Client: My target is a bacterial CdiA-CT RNase A domain-containing protein from Moraxellaceae, possibly just one domain of it. Its sequence is: MWVHNADCCGVDQKLIDNLSKPLSKSTKDHIIKRHDYNEIRQQIDTIMNKTGKSKQDAFNMLNLSNRTFFNKNWDQNTIVKATEYAKQDAIGKNVTSGNHTVVYRGEKITINISNDRKVSTAYGHYKYNINDF

My starting design is an 81-residue minibinder: QPPLTPEEDAYYNEFFVDGVLDAYLKGETLESLRESFEEGYRRAAADPEEEDDAEQHRNTLRILERYEGRTLDELIDRFLQ

Computed backbone of the complex, before any changes:
Amino acid sequence: MWVHNADCCGVDQKLIDNLSKPLSKSTKDHIIKRHDYNEIRQQIDTIMNKTGKSKQDAFNMLNLSNRTFFNKNWDQNTIVKATEYAKQDAIGKNVTSGNHTVVYRGEKITINISNDRKVSTAYGHYKYNINDF
Amino acid sequence: QPPLTPEEDAYYNEFFVDGVLDAYLKGETLESLRESFEEGYRRAAADPEEEDDAEQHRNTLRILERYEGRTLDELIDRFLQ
Repeated sequence: MWVHNADCCGVDQKLIDNLSKPLSKSTKDHIIKRHDYNEIRQQIDTIMNKTGKSKQDAFNMLNLSNRTFFNKNWDQNTIVKATEYAKQDAIGKNVTSGNHTVVYRGEKITINISNDRKVSTAYGHYKYNINDF
Repeated sequence: QPPLTPEEDAYYNEFFVDGVLDAYLKGETLESLRESFEEGYRRAAADPEEEDDAEQHRNTLRILERYEGRTLDELIDRFLQ
């Protein structure tokens, strides 16, 4: 529903309302599939076991050299809560697009907010080398 | 329907590649993956509160259309750098 006031309810209340929604299943799955250390470790193991590829080949196949991760001790529920926290922090600070970085449980995390006011992704700031998998 | 912007294209391509990898490891086909995305779209489109998921499935299917006729083996090789 549109709000006629263009200031505190923003230029587009529908877009603000979009950002306020809980993370969608697809967004949660995407974040976890790419930025959860434990998920990626399983993907590497699965690739190696099913295809016979080396760990280096699996690492390259998954394009991990520049990827950053959430704390490897975080479970998926913690990753989702951290992302929701960052989203709420962005709303409260009127950050409605782009990268937004917060600290959650002592760890830096970043979310990206699309021009459609949706969380497109989230990631931590740990870099893990091939030997960490 | 307008073309995906470069930013949107990159985002949905990543989601597509995630699906390709998952299907490949399960021994499935690109056709099975397409059917999975279509089912996800139908489920999400039936719920007004899942509009974001519906949009995501729809746009990922647009990416998949570029590769109709390819095998998952070919797509895996394409995405390996």

Where does it sit on the target?

Consultant: Binder helix 1 runs from target S26, past H30, K33 and R34, to T46, I47, K50 and T51. Helix 3 meets target S24, S26 and K118, while helix 4 and the tail reach target M61. All structures and outcomes here are computed predictions rather than measurements.

Client: Is Q56F, in helix 3, predicted to be a gain-of-affinity swap?

Consultant: No, predicted affinity is about unchanged. The glutamine rests against target S26, and the phenylalanine does the same, finding no new partner for its ring. The starting design stays as the parent sequence, the best so far, against which each variant is compared.

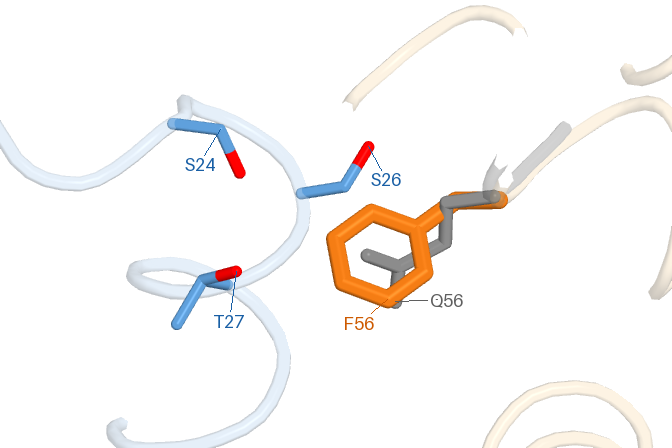
Q56F is shown with target S24, S26 and T27, with the old side chain gray, the new one orange and target residues blue. Only one of the repeated predictions is pictured each time, with dashes for its possible hydrogen bonds; the text goes by what most predictions agree on, which may be fewer bonds.

Client: Should I expect E14W, in helix 1, to boost binding?

Consultant: No, expect a steep decline. Binder E14 lies against target R34 and forms a salt bridge with it. Tryptophan cannot supply that negative charge, a plausible cause, though this variant has no reliable modelled pose to inspect.

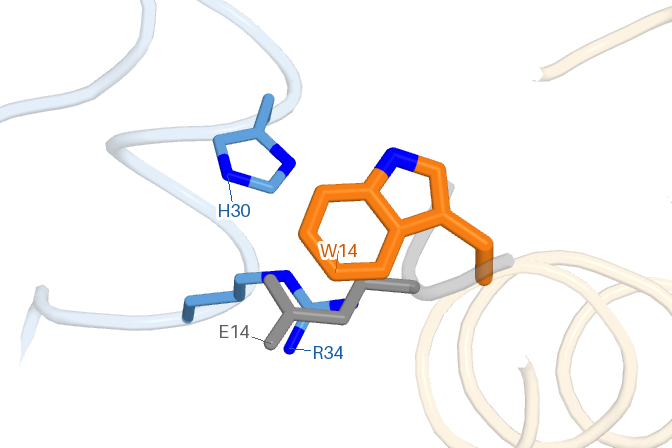
E14W is shown with target H30 and R34.

Client: Tell me whether L80Y, in the tail loop, leaves predicted binding better or worse than the parent sequence.

Consultant: Far better, by prediction. Leucine touches only target M61, whereas tyrosine spans M61 and L62, probably covering this hydrophobic patch more fully. Elsewhere, binder E14 and F15 gain contact with target H30, including a hydrogen bond from E14, while binder D52 loses its packing against target K118. L80Y is carried forward.

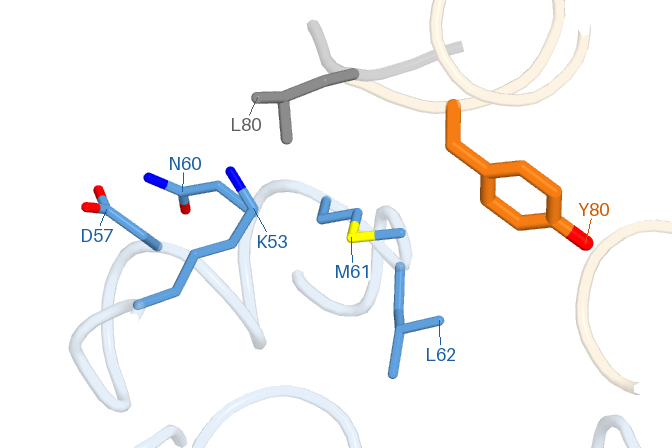
L80Y is shown with target residues including N60, M61 and L62.

Client: What's the verdict on F15M, in helix 1?

Consultant: Favourable: predicted binding improves. In the parent sequence, phenylalanine leans on target H30, while the slimmer, flexible methionine reaches both S26 and H30, perhaps letting the helix settle more comfortably. Binder Y11 and Q56 also gain hydrogen bonds to target T27 and S24, respectively, and binder E7 meets target S114. The parent sequence becomes L80Y+F15M.

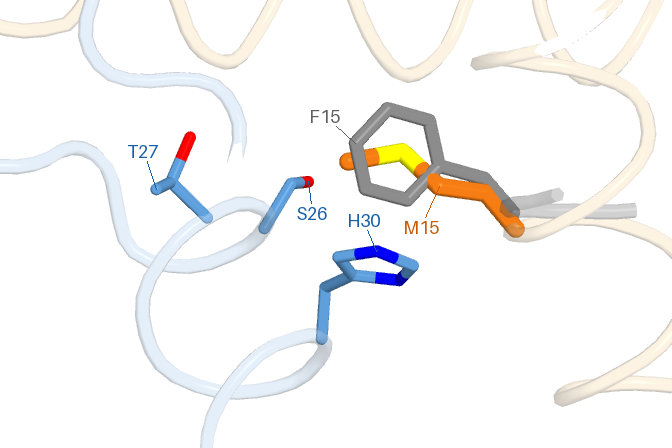
F15M is shown with target S26, T27 and H30.

Client: If you tried D52G in binder helix 3, what outcome would you anticipate?

Consultant: A large predicted decline in binding. The aspartate forms salt bridges with target K21 and K118, but glycine keeps no lasting contact, and binder E14 also stops packing against target R34. Losing the charge probably hurts, and glycine may loosen the helix too.

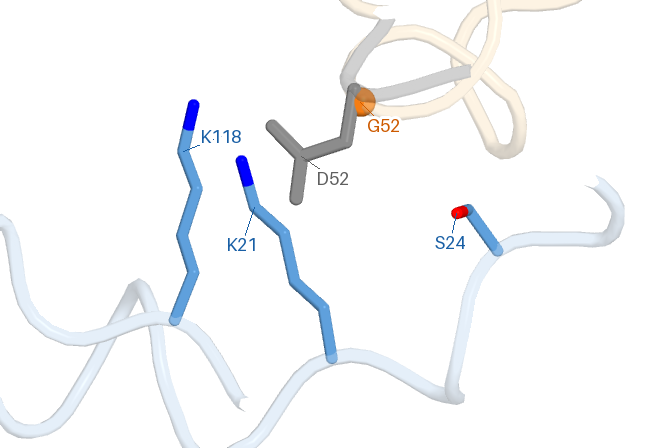
D52G is shown with target K21, S24 and K118.

Client: Which direction does predicted affinity move with L21R, in helix 1?

Consultant: Sharply downward, as modelled. Leucine only grazes target Q43, M61 and L62. Arginine settles against L62, but binder D18 loses its hydrogen bond to target H30, and binder Y24 loses contact with target K50. A long, charged side chain in this mostly nonpolar spot seems to disturb its neighbours.

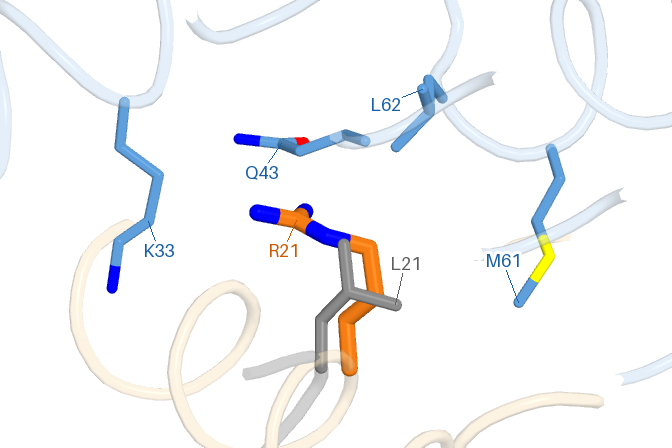
L21R is shown with target K33, Q43, M61 and L62.

Client: Is M15T, in helix 1, expected to gain affinity?

Consultant: No, computed affinity is about the same, so M15 stays. Threonine merely brushes target H30, where methionine contacts both S26 and H30. Hydrogen bonds from binder E7 and Y11 disappear, while binder D52 gains one to target S24. Since threonine does as well, methionine's advantage over phenylalanine may lie more in shedding the ring than in touching target S26.

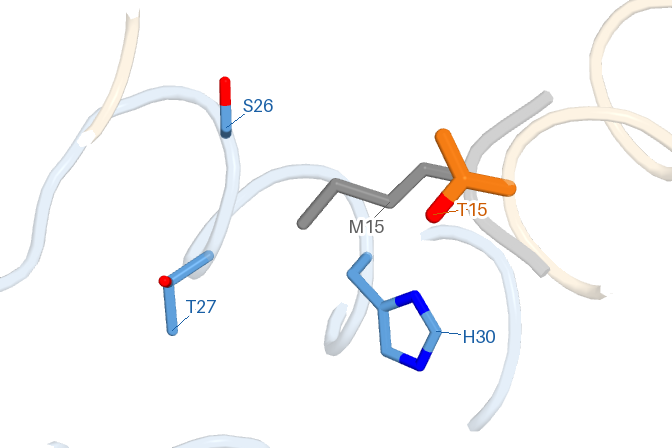
M15T is shown with target S26, T27 and H30.

Client: Should I expect a boost from L25G, in helix 1?

Consultant: No, expect much weaker binding. Leucine sits against target T46 and I47, and glycine has no side chain to replace that nonpolar contact. Far along the helix, binder E7 also loses target S114 and N115, suggesting that the effect spreads beyond the gap.

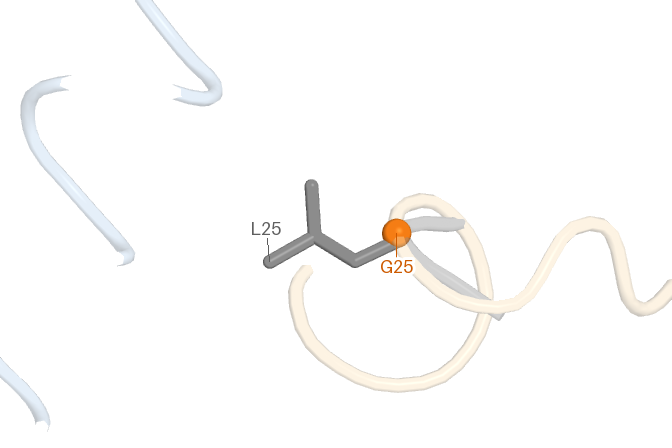
L25G is shown with the old binder laid onto the new pose and no target residue close enough to be drawn.

Client: Does D18N, in helix 1, leave modelled binding better or worse?

Consultant: Much worse, in the prediction. Aspartate hydrogen-bonds to target H30, lies against K33 and forms a salt bridge with R34. Asparagine is nearly the same size but neutral, and only skims all three. That points to negative charge as what this basic patch needs.

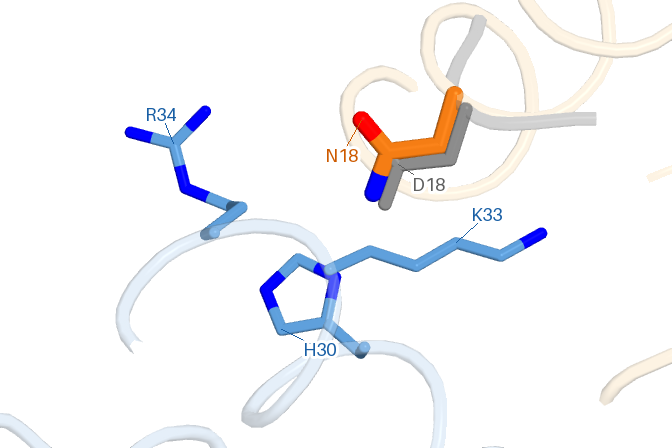
D18N is shown with target H30, K33 and R34.

Client: What's the verdict on Y24E, in helix 1?

Consultant: Unfavourable, with far weaker predicted binding. The tyrosine rests on target K50. Glutamate could in principle pair with that lysine, but no dependable pose emerges. My inference is that the position needs a broad ring, which can lie along nonpolar surfaces such as a lysine's carbon chain.

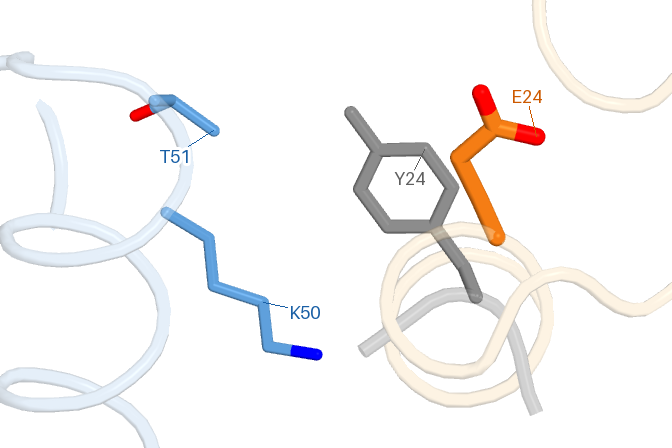
Y24E is shown with target K50 and T51.

Client: What would you anticipate from Q56T, in helix 3?

Consultant: Essentially no change in predicted binding. Binder Q56 now hydrogen-bonds to target S24 and T27 as well as touching S26. Threonine keeps only the S26 contact, so those hydrogen bonds appear to add little, perhaps because water can satisfy the same groups. Q56 stays.

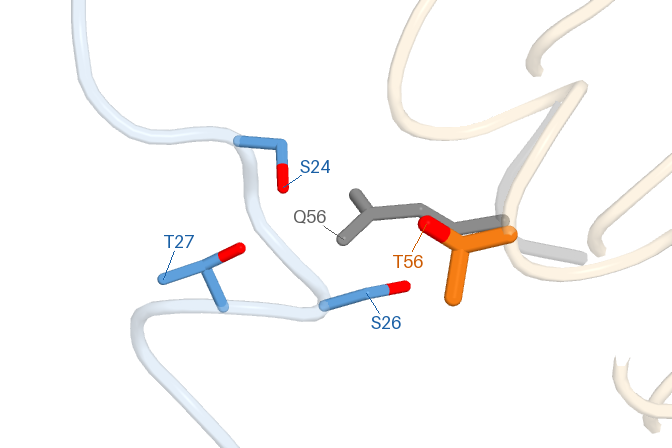
Q56T is shown with target S24, S26 and T27.

Client: Which way does computed affinity move with E8R, in helix 1?

Consultant: Downward, by prediction. Glutamate sits near target D116, a like charge. Arginine touches D116 and forms a salt bridge with it, but brings its own positive charge close to target K118. That repulsion may outweigh the new pairing, although the contacts alone don't settle it.

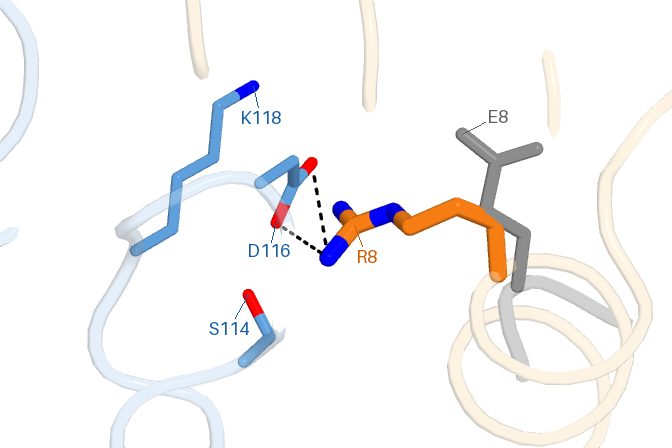
E8R is shown with target S114, D116 and K118.

Client: Is D22E, in helix 1, a predicted gain-of-affinity swap?

Consultant: No, modelled affinity holds about level. Both acids form a salt bridge with target K33, whose flexible side chain can presumably accommodate glutamate's extra length. The parent sequence keeps D22.

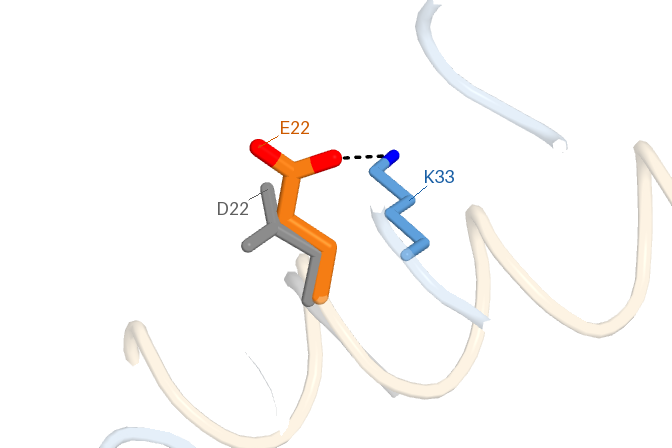
D22E is shown with target K33.

Client: Should I expect D18Y, in helix 1, to strengthen binding?

Consultant: No, expect a large drop. Tyrosine reaches target R34 and L62 and hydrogen-bonds to R67, but gives up aspartate's salt bridge with R34 and hydrogen bond to H30. Binder E14 loses its bond to target H30 too. As with asparagine, the missing charge is the likely problem, and the new contacts don't appear to compensate.

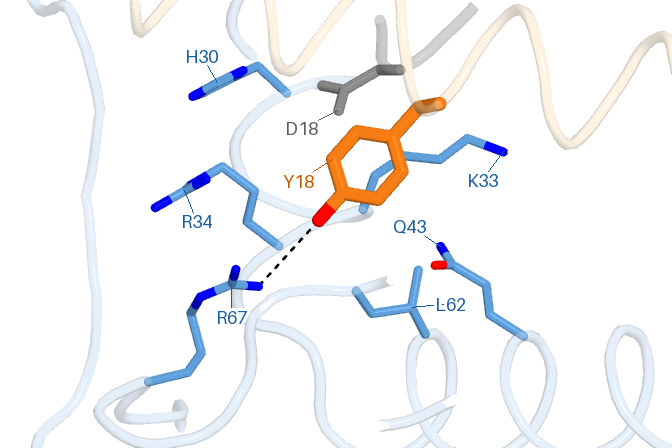
D18Y is shown with target residues including H30, R34, L62 and R67.

Client: Tell me whether D53Q, in helix 3, is predicted to bind better or worse than the parent sequence.

Consultant: Far worse, as computed. Aspartate nestles against target S24 and K25 and hydrogen-bonds to both the backbone and side chain of S26. The glutamine variant cannot be placed with confidence. A longer, neutral side chain probably fails to reproduce that close arrangement.

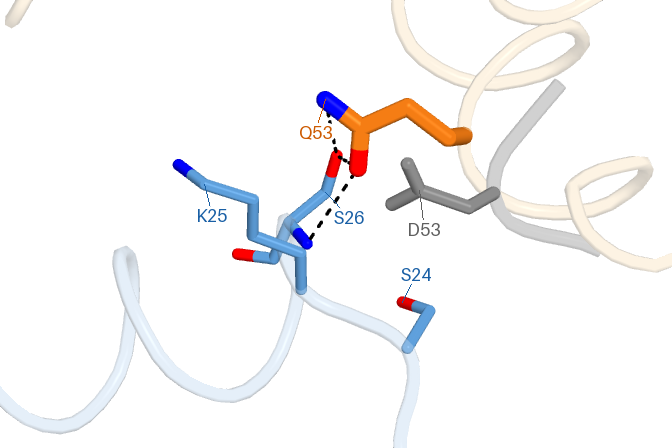
D53Q is shown with target S24, K25 and S26.

Client: What's your verdict on L25Q, in helix 1?

Consultant: Unfavourable: predicted binding falls a long way. Glutamine keeps leucine's contact with target T46 but loses I47, and binder Y11 and E14 lose their hydrogen bonds to target T27 and H30. A polar amide seems a poor partner for the hydrophobic isoleucine.

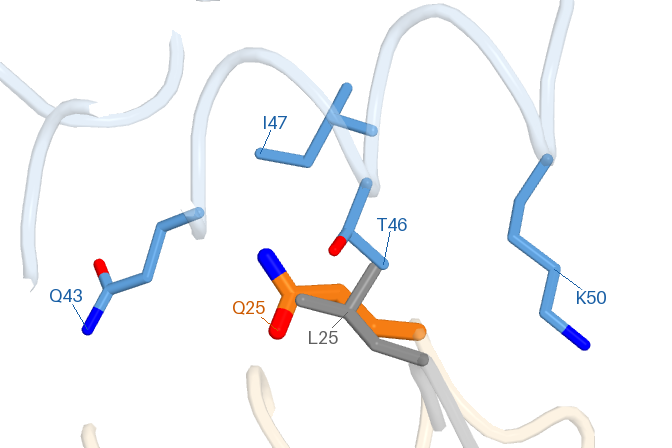
L25Q is shown with target Q43, T46, I47 and K50.

Client: If you tried L25F at that same position, what would you anticipate?

Consultant: A large decline in predicted binding. Phenylalanine retains target T46 and I47 and adds Q43, while binder E14 loses its packing against target R34. These contacts don't readily explain such a drop, though the rigid ring may fit less well than leucine.

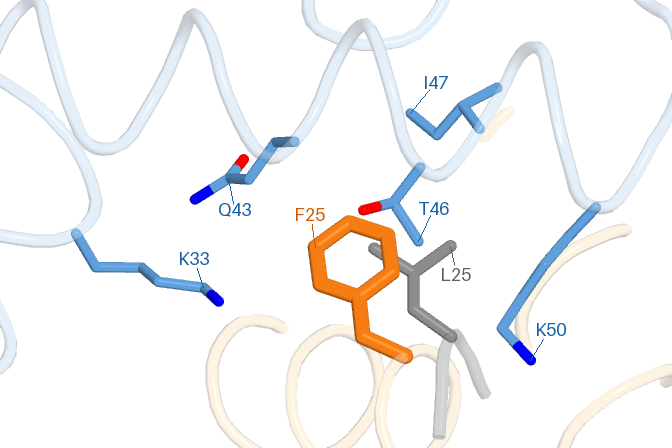
L25F is shown with target residues including Q43, T46 and I47.

Client: Where does predicted affinity go with Y24F, in helix 1?

Consultant: Nowhere much; the prediction stays put. Tyrosine contacts target K50, whereas phenylalanine contacts T51. The hydroxyl therefore seems dispensable so long as a ring remains. The parent sequence is still L80Y+F15M.

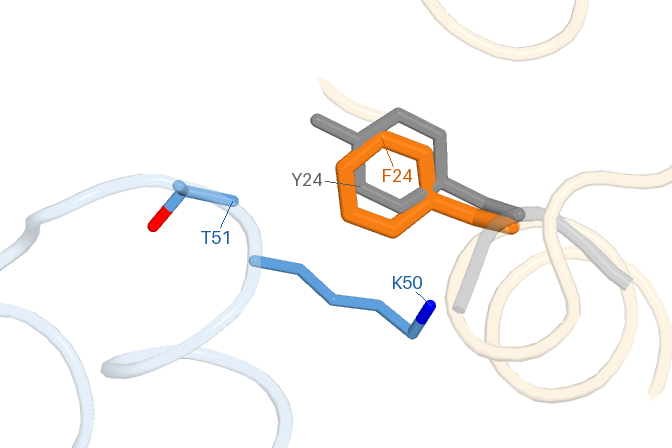
Y24F is shown with target K50 and T51.

Client: Is Y24W, at the same position, expected to be a gain-of-affinity swap?

Consultant: Yes, predicted affinity improves. Where tyrosine rests on target K50 alone, tryptophan covers K50, T51 and M61, and its backbone hydrogen-bonds to K50. Binder L25 also gains target Q43. The broader ring plausibly outweighs two apparent costs: binder M15 leaves target H30, and binder R43 approaches the like-charged target K25. Y24W is carried forward.

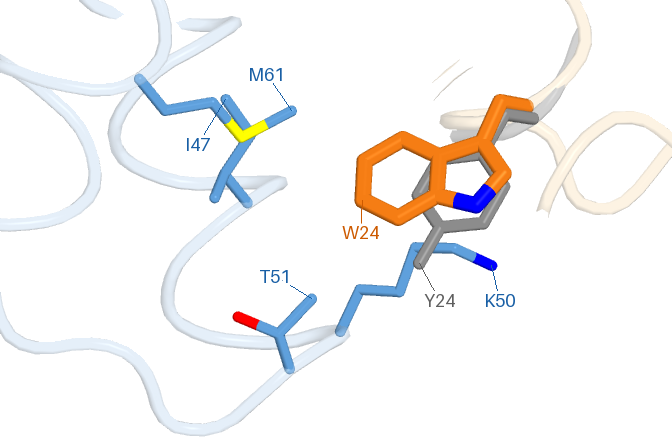
Y24W is shown with target I47, K50, T51 and M61.

Client: Which design comes out best overall?

Consultant: F15M+Y24W+L80Y, which is predicted to bind far better than the start and has a confidently modelled interface. Its sequence is: QPPLTPEEDAYYNEMFVDGVLDAWLKGETLESLRESFEEGYRRAAADPEEEDDAEQHRNTLRILERYEGRTLDELIDRFYQ

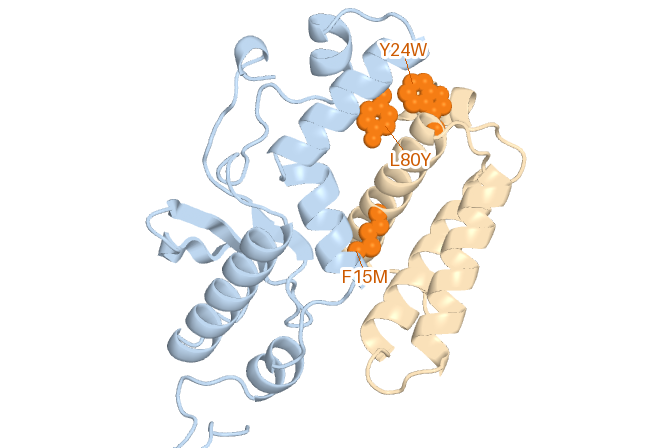
The whole final complex is shown with the target pale blue, the binder pale orange and the side chains of F15M+Y24W+L80Y as orange spheres.

Client: So what does this target want from a binder?

Consultant: The predictions favour acids facing its basic and polar groups. Binder E14 and D18 engage target H30 and R34, binder D52 pairs with target K21 and K118, and binder D53 hydrogen-bonds to target S26. Every swap tried at these positions removes the charge and carries a heavy predicted cost.

They also favour broad aromatic side chains around target M61, with tryptophan at binder position 24 and tyrosine at 80. Binder position 25 does best with leucine against target T46 and I47, well ahead of glycine, glutamine or phenylalanine. Binder position 15 prefers methionine or threonine to phenylalanine, 22 accepts either acid, and 56 tolerates quite different side chains.

The predictions argue against arginine at binder positions 8 and 21 and glutamate at 24. They also caution against judging a swap by a new salt bridge or extra contact alone, since either can appear while the design as a whole fares worse.